Editing a minibinder against a Mycolicibacter protein

The starting design is a 65-residue, four-stranded minibinder that lays its first strand alongside a strand of the target and rests its sheet against the neighbouring helices. The target is a Halobacterial output domain-containing protein from Mycolicibacter, possibly just one domain of it.

Target: MSKFAIDRVETITYAADLTRPDVLALLRRYATDRDLPIDAYPDAELVDTLAEAITDDTTIFDALIELTEPNGDVQGSTFKVSLIP

Starting design: SKIIVFITITKVYHNDDDDGDDVQSRTKYPLSPNITVYELNFKFKMKEKKEKYDVYILITIIYIP

Predicted starting complex, target first:
């Protein structure tokens, strides 16, 4: 007997423009723990470091959410129905 | 310079039991000669108040010098 899988999908998008001070604040603990002289980094290297730090240390997620605008928009809710043979 | 971040969080609630693995990836590519895009993808399994769901997080960082 076949059965059906029903998935509910929710999506939310947040957006922010980050200043250099914002990125430095996000990276402060990560950089201190790793002895990285981020205050001297040019912006391009600072952004590279941010991308790496987010991958390495997911606690930065919470700080990022706090910096994004609180009016993030729900992109939608949908249902996905699949037949499981 | 300009640094723009988009964070997209997608929650998928399943009505069946699926134990797929957590996943992450990072991609960096030029959108144009001066604009760099980072795409950071994460997949996590969550359990909250008797519900099992997958969380997909896409973080897009756009750097415009």
């Amino acid at each position: 007997m076949s059965k059906f899988a029903i998935d509910r999908v929710e999506t939310i998008t947040y957006a922010a423009d980050l200043t250099r001070p914002d990125v430095l604040a996000l990276l402060r603990r990560y950089a201190t723990d790793r002895d990285l002289p981020i205050d001297a980094y040019p912006d391009a290297e600072l952004v590279d470091t941010l991308a790496e730090a987010i991958t390495d240390d997911t606690t930065i997620f919470d700080a990022l959410i706090e910096l994004t605008e609180p009016n993030g928009d729900v992109q939608g809710s949908t249902f996905k129905v699949s037949l499981i043979p | 310079s300009k640094i723009i971040v988009f964070i997209t969080i997608t929650k998928v609630y399943h009505n069946d039991d699926d134990d797929g693995d957590d996943v992450q990836s990072r991609t960096k590519y030029p959108l144009s000669p001066n604009i760099t895009v980072y795409e950071l993808n994460f997949k996590f399994k969550m359990k909250e108040k008797k519900e099992k769901y997958d969380v997909y997080i896409l973080i897009t960082i756009i750097y415009i010098p």

The structures and effects described here are computed predictions, assessed at the interface, rather than measurements.

The strands pair antiparallel, with the odd-numbered binder residues from Ile3 to Tyr13 making backbone hydrogen bonds along the target from Leu18 to Arg8. Binder Tyr38, Leu40, Phe42, Ile57, Ile59, Ile61 and Tyr63 cover a largely hydrophobic helical surface that includes target Val47, Ala51, Ile54 and Phe61. Salt bridges link binder Lys28 to target Asp48 and binder Glu51 to target Arg8. Each mutant is made from, and compared with, the best design so far, called the reference.

1. Lys11Arg, Asp16Tyr and Leu58Thr are predicted to leave binding about the same, so the start remains the reference. Arg11 keeps the bond to target Glu10, which needs only backbone atoms. In the binder's loop, Tyr16 meets target Ala5 and Asn15 bonds to the backbone of target Phe4, without net benefit. Position 58 makes no lasting contact.

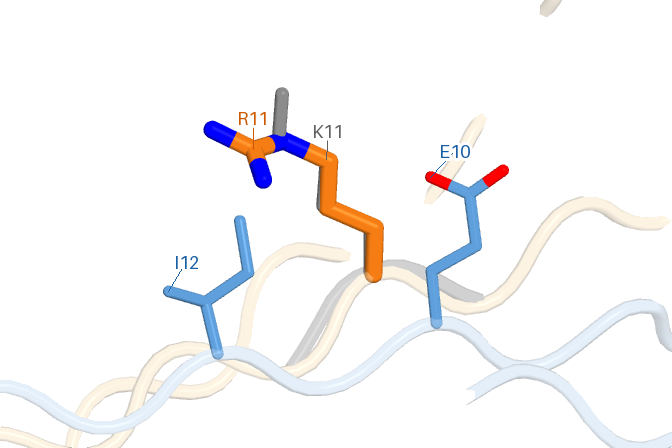
Lys11Arg beside target Glu10 and Ile12, with the old side chain gray, the new one orange and target residues blue. Here and below, any dashes link polar atoms that lie close in one sampled model; the discussion ignores those that don't recur across predictions.

2. With Lys11Tyr, Val12Ile and Ile61Ala, the mutant is expected to be a much weaker binder. It cannot be placed reliably, so its contacts are unknown. In the reference, Val12 lies against target Asp7 and Val9, and Ile61 against target Leu50 and Ala51. Alanine may leave a hollow over that helix, but no edit is isolated.

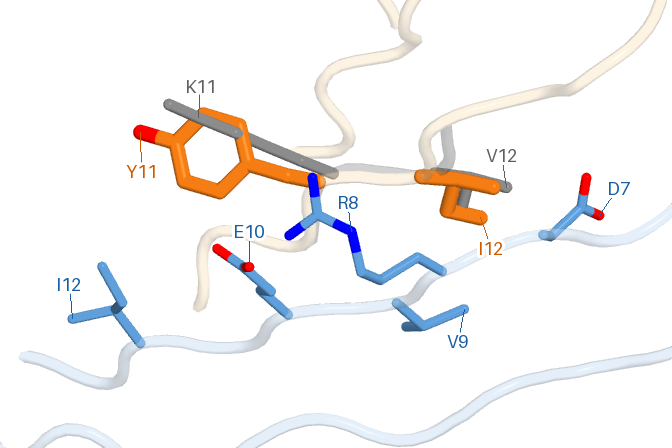
Val12Ile and Lys11Tyr with target Asp7, Arg8, Val9, Glu10 and Ile12.

3. Ile7Val, Asp16Tyr and Gln24Lys are expected to enhance affinity, and this mutant becomes the reference. Val7 keeps its backbone pairing while trading target Leu64 and Ile65 for target Tyr14 and Thr68. Lys24, longer than glutamine, hydrogen-bonds to the backbone of target Thr55. Tyr16 touches target Ala5 and Ile84, and Asn15 again reaches target Phe4. Similar loop contacts brought no net gain in mutant 1, so they may not suffice.

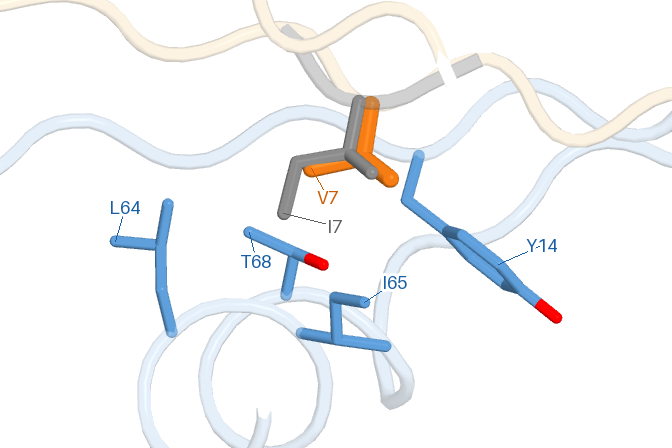
Ile7Val among target Tyr14, Leu64, Ile65 and Thr68.

4. Predicted affinity holds steady with Lys11Arg, Asn15Asp and Val55Lys, which are not kept. Asp15 retains a hydrogen bond to target Ile6 but gives up asparagine's other contacts with target Phe4 through Ile6, suggesting a forgiving loop. Arg11 pairs as before, Lys55 stays off the interface, and binder Arg26 gains a bond to target Thr55.

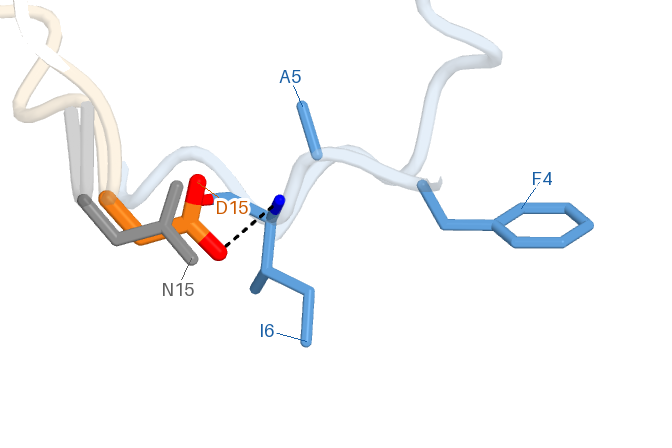
Asn15Asp next to target Phe4, Ala5 and Ile6.

5. Val5Asn, Val7Phe and Lys28Ala are predicted to impair binding severely. Strand pairing survives, but polar Asn5 now faces target Leu18 and Leu64, bulky Phe7 adds contact with target Ile65, and Ala28 cannot bridge to target Asp48. Burying an amide, crowding the helix and losing the charge pair could each contribute.

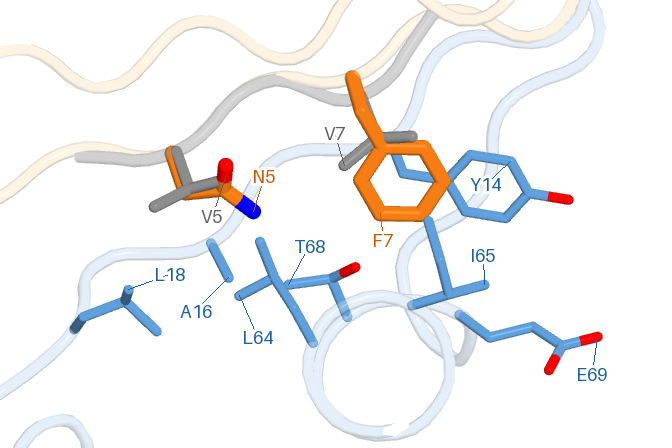
Val7Phe and Val5Asn with target Tyr14, Leu18, Leu64, Ile65 and Thr68.

6. The Tyr38His, Leu40Trp and Ile57Tyr mutant is expected to be a far weaker binder. His38 loses tyrosine's hold on target Val47 and Asp48, hydrogen bond included. Trp40 bonds to target Thr55 and Tyr57 reaches target Ile65, but binder Phe42 and Ile59 lose contacts, as though the larger rings prop the sheet away from the helices.

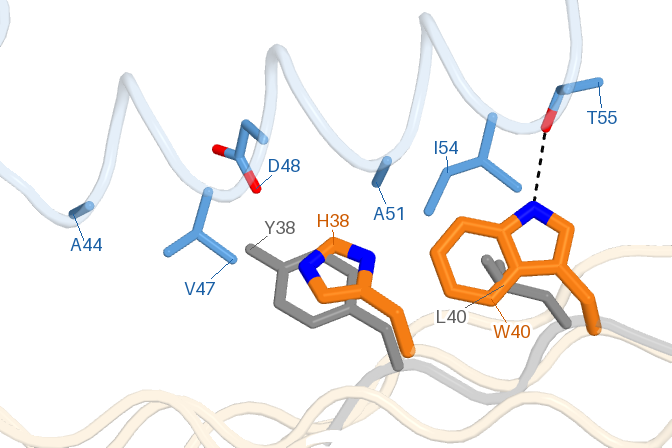
Tyr38His and Leu40Trp facing target Val47, Asp48, Ala51, Ile54 and Thr55.

7. Arg26Leu, Pro30Lys and Pro65Asn are predicted to improve binding, and all pass into the new reference. Leu26 stays on target Ala51 while releasing target Glu52, and a compact nonpolar side chain plausibly suits that alanine. Positions 30 and 65 have no steady contact before or after. Removing proline from the second strand might favor the sheet, but the contacts do not settle the cause.

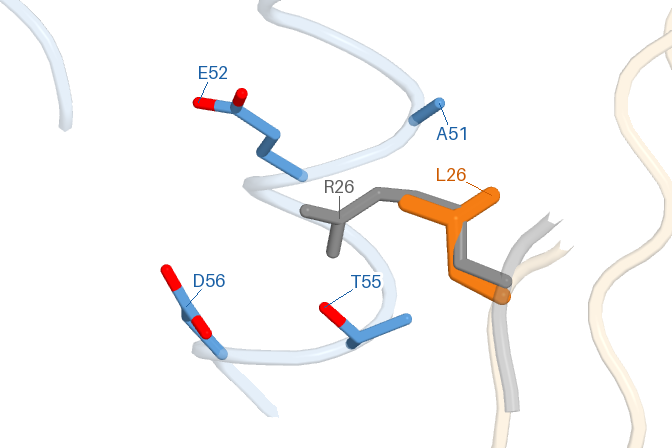
Arg26Leu near target Ala51, Glu52, Thr55 and Asp56.

8. Little change in affinity is expected from Phe6Leu, Val7Ala and Thr10Gln, and the reference stands. Leu6 still covers target Ala15, Ala7 keeps target Tyr14 but loses Thr68, and Gln10 preserves the bond to target Thr11 while reaching Val9. Target Phe61 exchanges binder Phe42 and Phe44 for Ile9, so gains and losses may cancel.

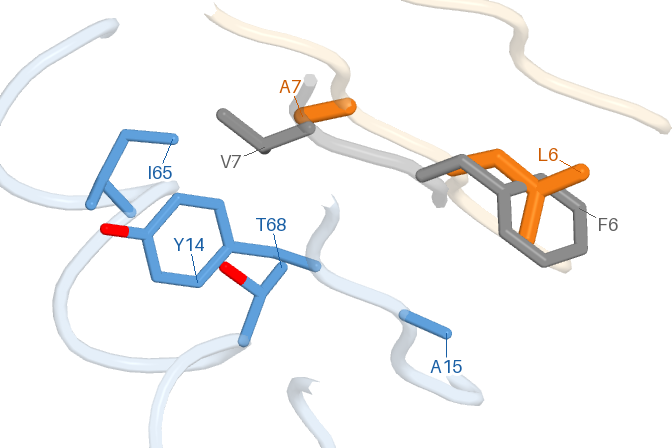
Val7Ala and Phe6Leu with target Tyr14, Ala15, Ile65 and Thr68.

9. Together, Ile3Phe, Phe42Val and Ile57Leu are expected to reduce affinity. Phe3 spreads onto target Thr19, Val23 and Asp43, and Leu57 stays on target Phe61. Val42, however, falls short of target Ile54, Thr55 and Phe61, and binder Phe44 also loses its contact. Uncovering this hydrophobic patch is a likely cost.

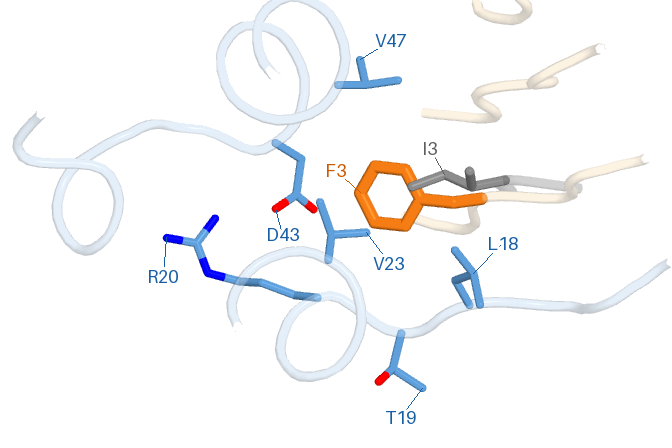
Ile3Phe amid target Leu18, Thr19, Val23, Asp43 and Val47.

10. Tyr13Leu, Leu26Met and Leu40Phe give what is expected to be a weaker binder. Leu13 keeps its backbone bond but no longer lies across target Arg8 and Glu10, and binder Glu51 loses its salt bridge. Met26 leaves target Ala51, while Phe40 reaches nothing that leucine did not. The flat ring at 13 may help position the target's arginine.

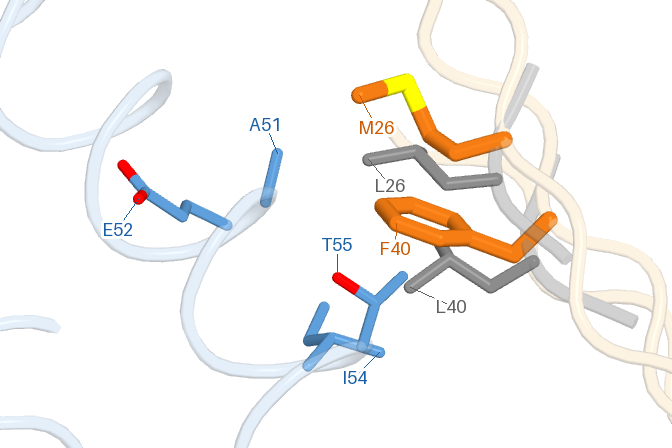
Leu40Phe and Leu26Met against target Ala51, Glu52, Ile54 and Thr55.

11. Ile3Tyr, Asn15Leu and Tyr63Gly are expected to reduce affinity sharply. No trustworthy arrangement of the complex emerges, leaving the cause uncertain. Glycine removes the ring that covered target Asp43, Ala44 and Val47 and may loosen the binder's last strand, while Leu15 cannot offer a side-chain hydrogen bond to target Ile6.

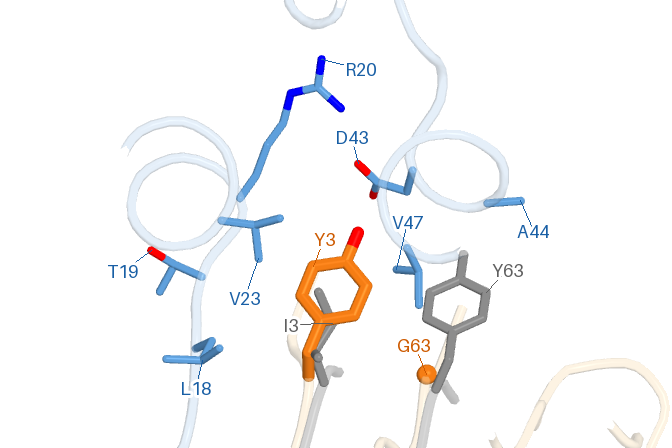
Ile3Tyr and Tyr63Gly with target Leu18, Val23, Asp43, Ala44 and Val47.

12. With Ile3Leu, Ile9Val and Tyr13Phe, predicted binding is essentially unchanged, and the reference stays. Each replacement keeps its partners: target Leu18 and Val47 for Leu3, target Tyr14 for Val9, and target Arg8 and Glu10 for Phe13. The hydroxyl of binder Tyr13 therefore looks dispensable.

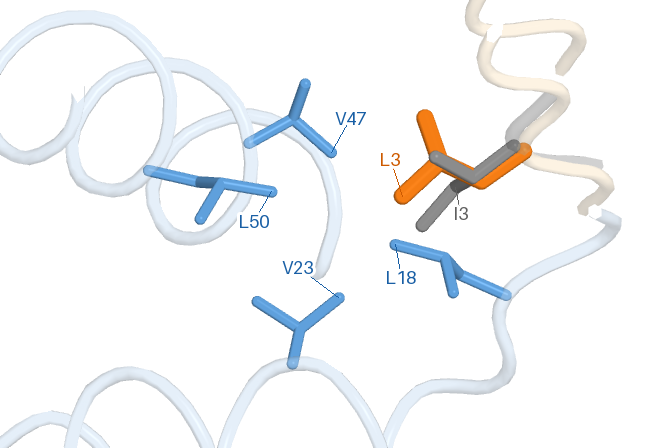
Ile3Leu beside target Leu18, Val23, Val47 and Leu50.

13. The combination of Ile4Leu, Val5Glu and Thr8Glu is predicted to impair binding. Leu4 gains contact with target Asp17, but Glu8 loses threonine's hydrogen bond to target Thr13. Glu5 puts a carboxylate against target Leu18 and Leu64. Taken with mutant 5, this suggests that these leucines prefer a nonpolar partner.

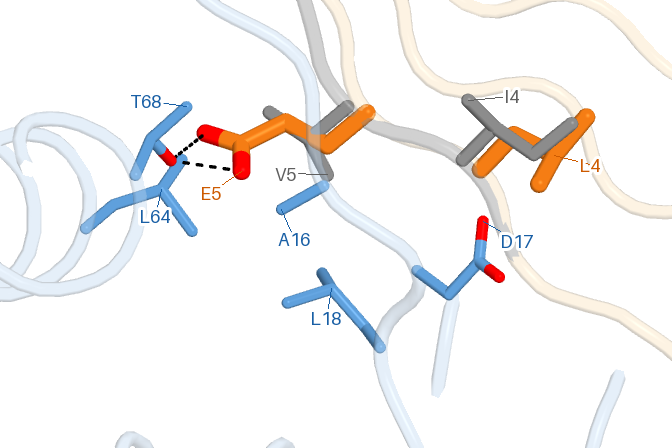
Val5Glu and Ile4Leu with target Ala16, Asp17, Leu18, Leu64 and Thr68.

14. A weaker binder is expected from Ile3Tyr, Phe44Arg and Ile57Phe. Tyr3 extends to target Thr19 and Val23 and hydrogen-bonds to target Asp43, and both Arg44 and Phe57 still touch target Phe61. These contacts explain little, although binder Ile61 comes off target Ala51, and charge or extra bulk may sit poorly beside the target's ring.

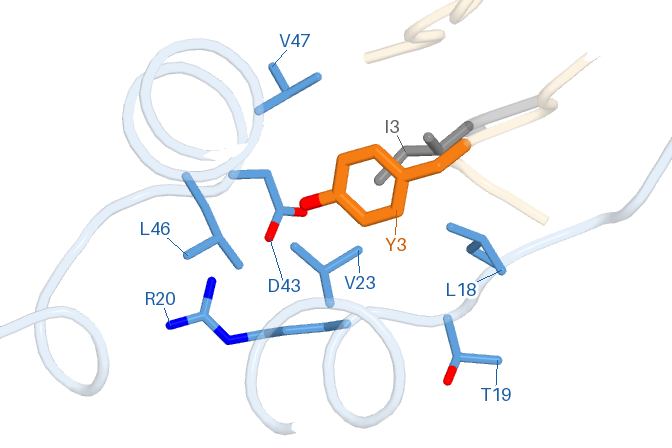
Ile3Tyr among target Leu18, Thr19, Val23, Asp43 and Val47.

15. Ile3Met, Ile4Asn and Lys11Phe are expected to reduce affinity. The binder's first strand slips by two residues, so that Val5 pairs with target Leu18, Val7 with target Ala16 and Phe11 with target Ile12. Met3 loses its backbone pairing, and Asn4 has no stable partner. Phe11 settles among target Tyr14, Phe61 and Ile65, and burial of its ring may encourage the slip.

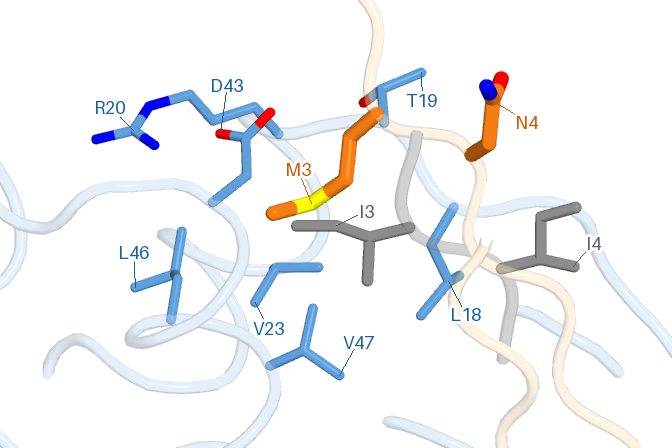
Ile3Met and Ile4Asn near target Leu18, Thr19, Arg20, Val23 and Asp43, with the old binder overlaid on the new pose.

16. Val7Ile, Lys11Arg and Asn15Asp make no clear difference to predicted affinity and are not carried forward. The longer Ile7 reaches target Phe61, Leu64 and Ile65, while binder Phe42 and Phe44 withdraw from that phenylalanine, apparently an even exchange. Arg11 and Asp15 behave much as in mutant 4.

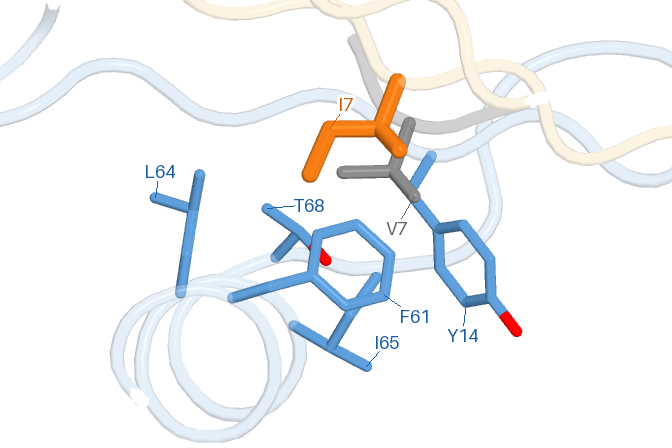
Val7Ile facing target Tyr14, Phe61, Leu64, Ile65 and Thr68.

17. Introducing Val7Met, Lys28Val and Phe42Tyr is predicted to impair binding. Met7 reaches target Leu64 and Ile65, and Tyr42 adds hydrogen bonds to the backbone of target Ile54 and Thr55, but binder Phe44 leaves target Phe61. Val28 forfeits the salt bridge to target Asp48, a loss shared with mutant 5 and so a reasonable suspect.

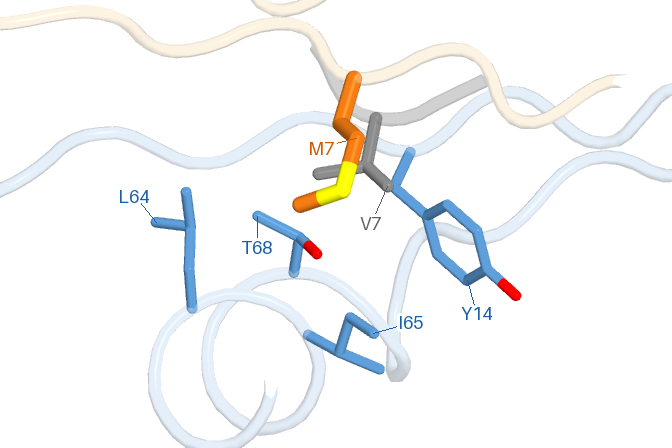
Val7Met with target Tyr14, Leu64, Ile65 and Thr68.

18. The Val7Ile, Asp21Glu and Leu58Thr mutant is expected to bind about as well as the reference, which is retained. Glu21 and Thr58 lie off the interface. Ile7 again contacts target Phe61 and Leu64 as binder Phe42, Phe44 and Ile59 give ground, so its extra carbon seems only to redistribute the packing.

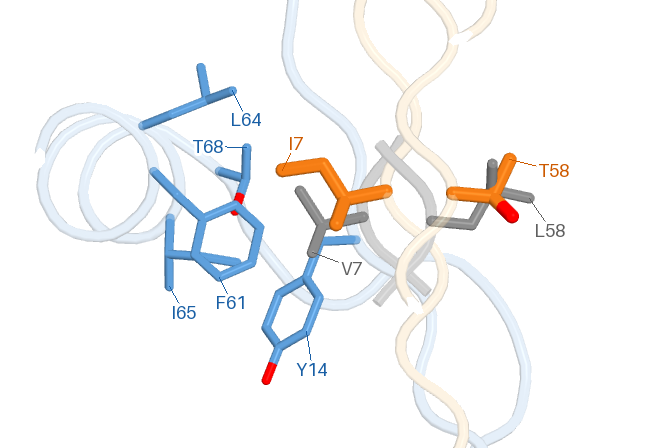
Val7Ile and Leu58Thr, shown with target Tyr14, Phe61, Leu64, Ile65 and Thr68.

19. Leu26Gly, Phe42Pro and Phe44Leu are expected to reduce affinity greatly. Gly26 abandons target Ala51, Pro42 holds only target Ile54, and Leu44 misses target Phe61. Glycine and proline are also poor strand formers, and the loss of bonds from binder Thr10 and Glu51 hints at wider distortion of the sheet.

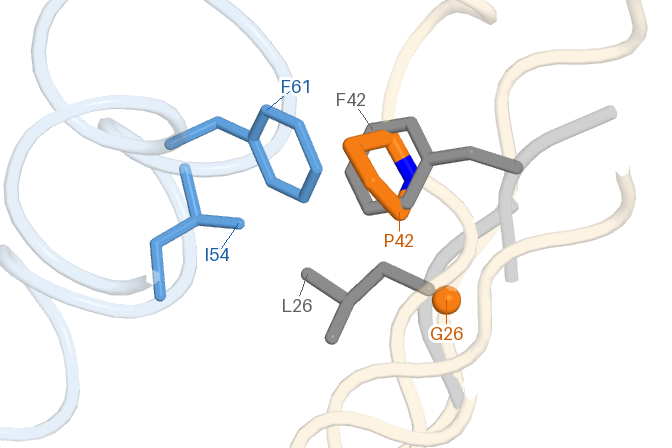
Phe42Pro and Leu26Gly with target Ile54 and Phe61, the old binder superimposed on the new pose.

The best design overall is mutant 7, which carries Ile7Val, Asp16Tyr and Gln24Lys along with Arg26Leu, Pro30Lys and Pro65Asn. It is expected to be a much stronger binder than the start, and its interface is modelled with confidence.

Final design: SKIIVFVTITKVYHNYDDDGDDVKSLTKYKLSPNITVYELNFKFKMKEKKEKYDVYILITIIYIN

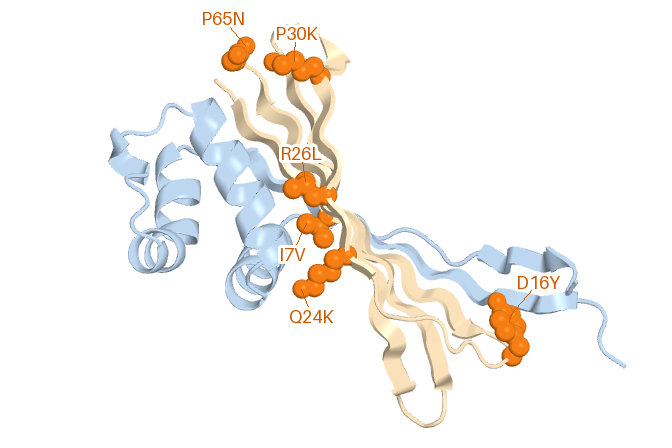
The whole final complex, target pale blue and binder pale orange, with side chains that differ from the start as orange spheres.

The predictions favor a binder that pairs in register with the target's strand and covers its helices with an intact hydrophobic sheet. Because edits came in groups, preferences at single positions are inferences. On the binder's first strand, they point to isoleucine or leucine at 3 and a nonpolar residue at 5, both against target Leu18, a small or medium aliphatic residue at 7, and an aromatic ring at 13 over target Arg8. Lysine and arginine serve alike at 11.

Across the sheet, the predictions favor binder Lys24 near target Thr55, Leu26 on target Ala51 and Lys28 opposite target Asp48. They also favor keeping the binder's tyrosines at 38 and 63, phenylalanines at 42 and 44, and branched aliphatic residues at 40, 57, 59 and 61. They argue against polar residues at 5, aromatics at 3, 11, 40 or 57, trimming the side chains that cover the helices, and glycine or proline within strands. Extra contacts in one place do not reliably raise predicted affinity when packing or a salt bridge is lost in another.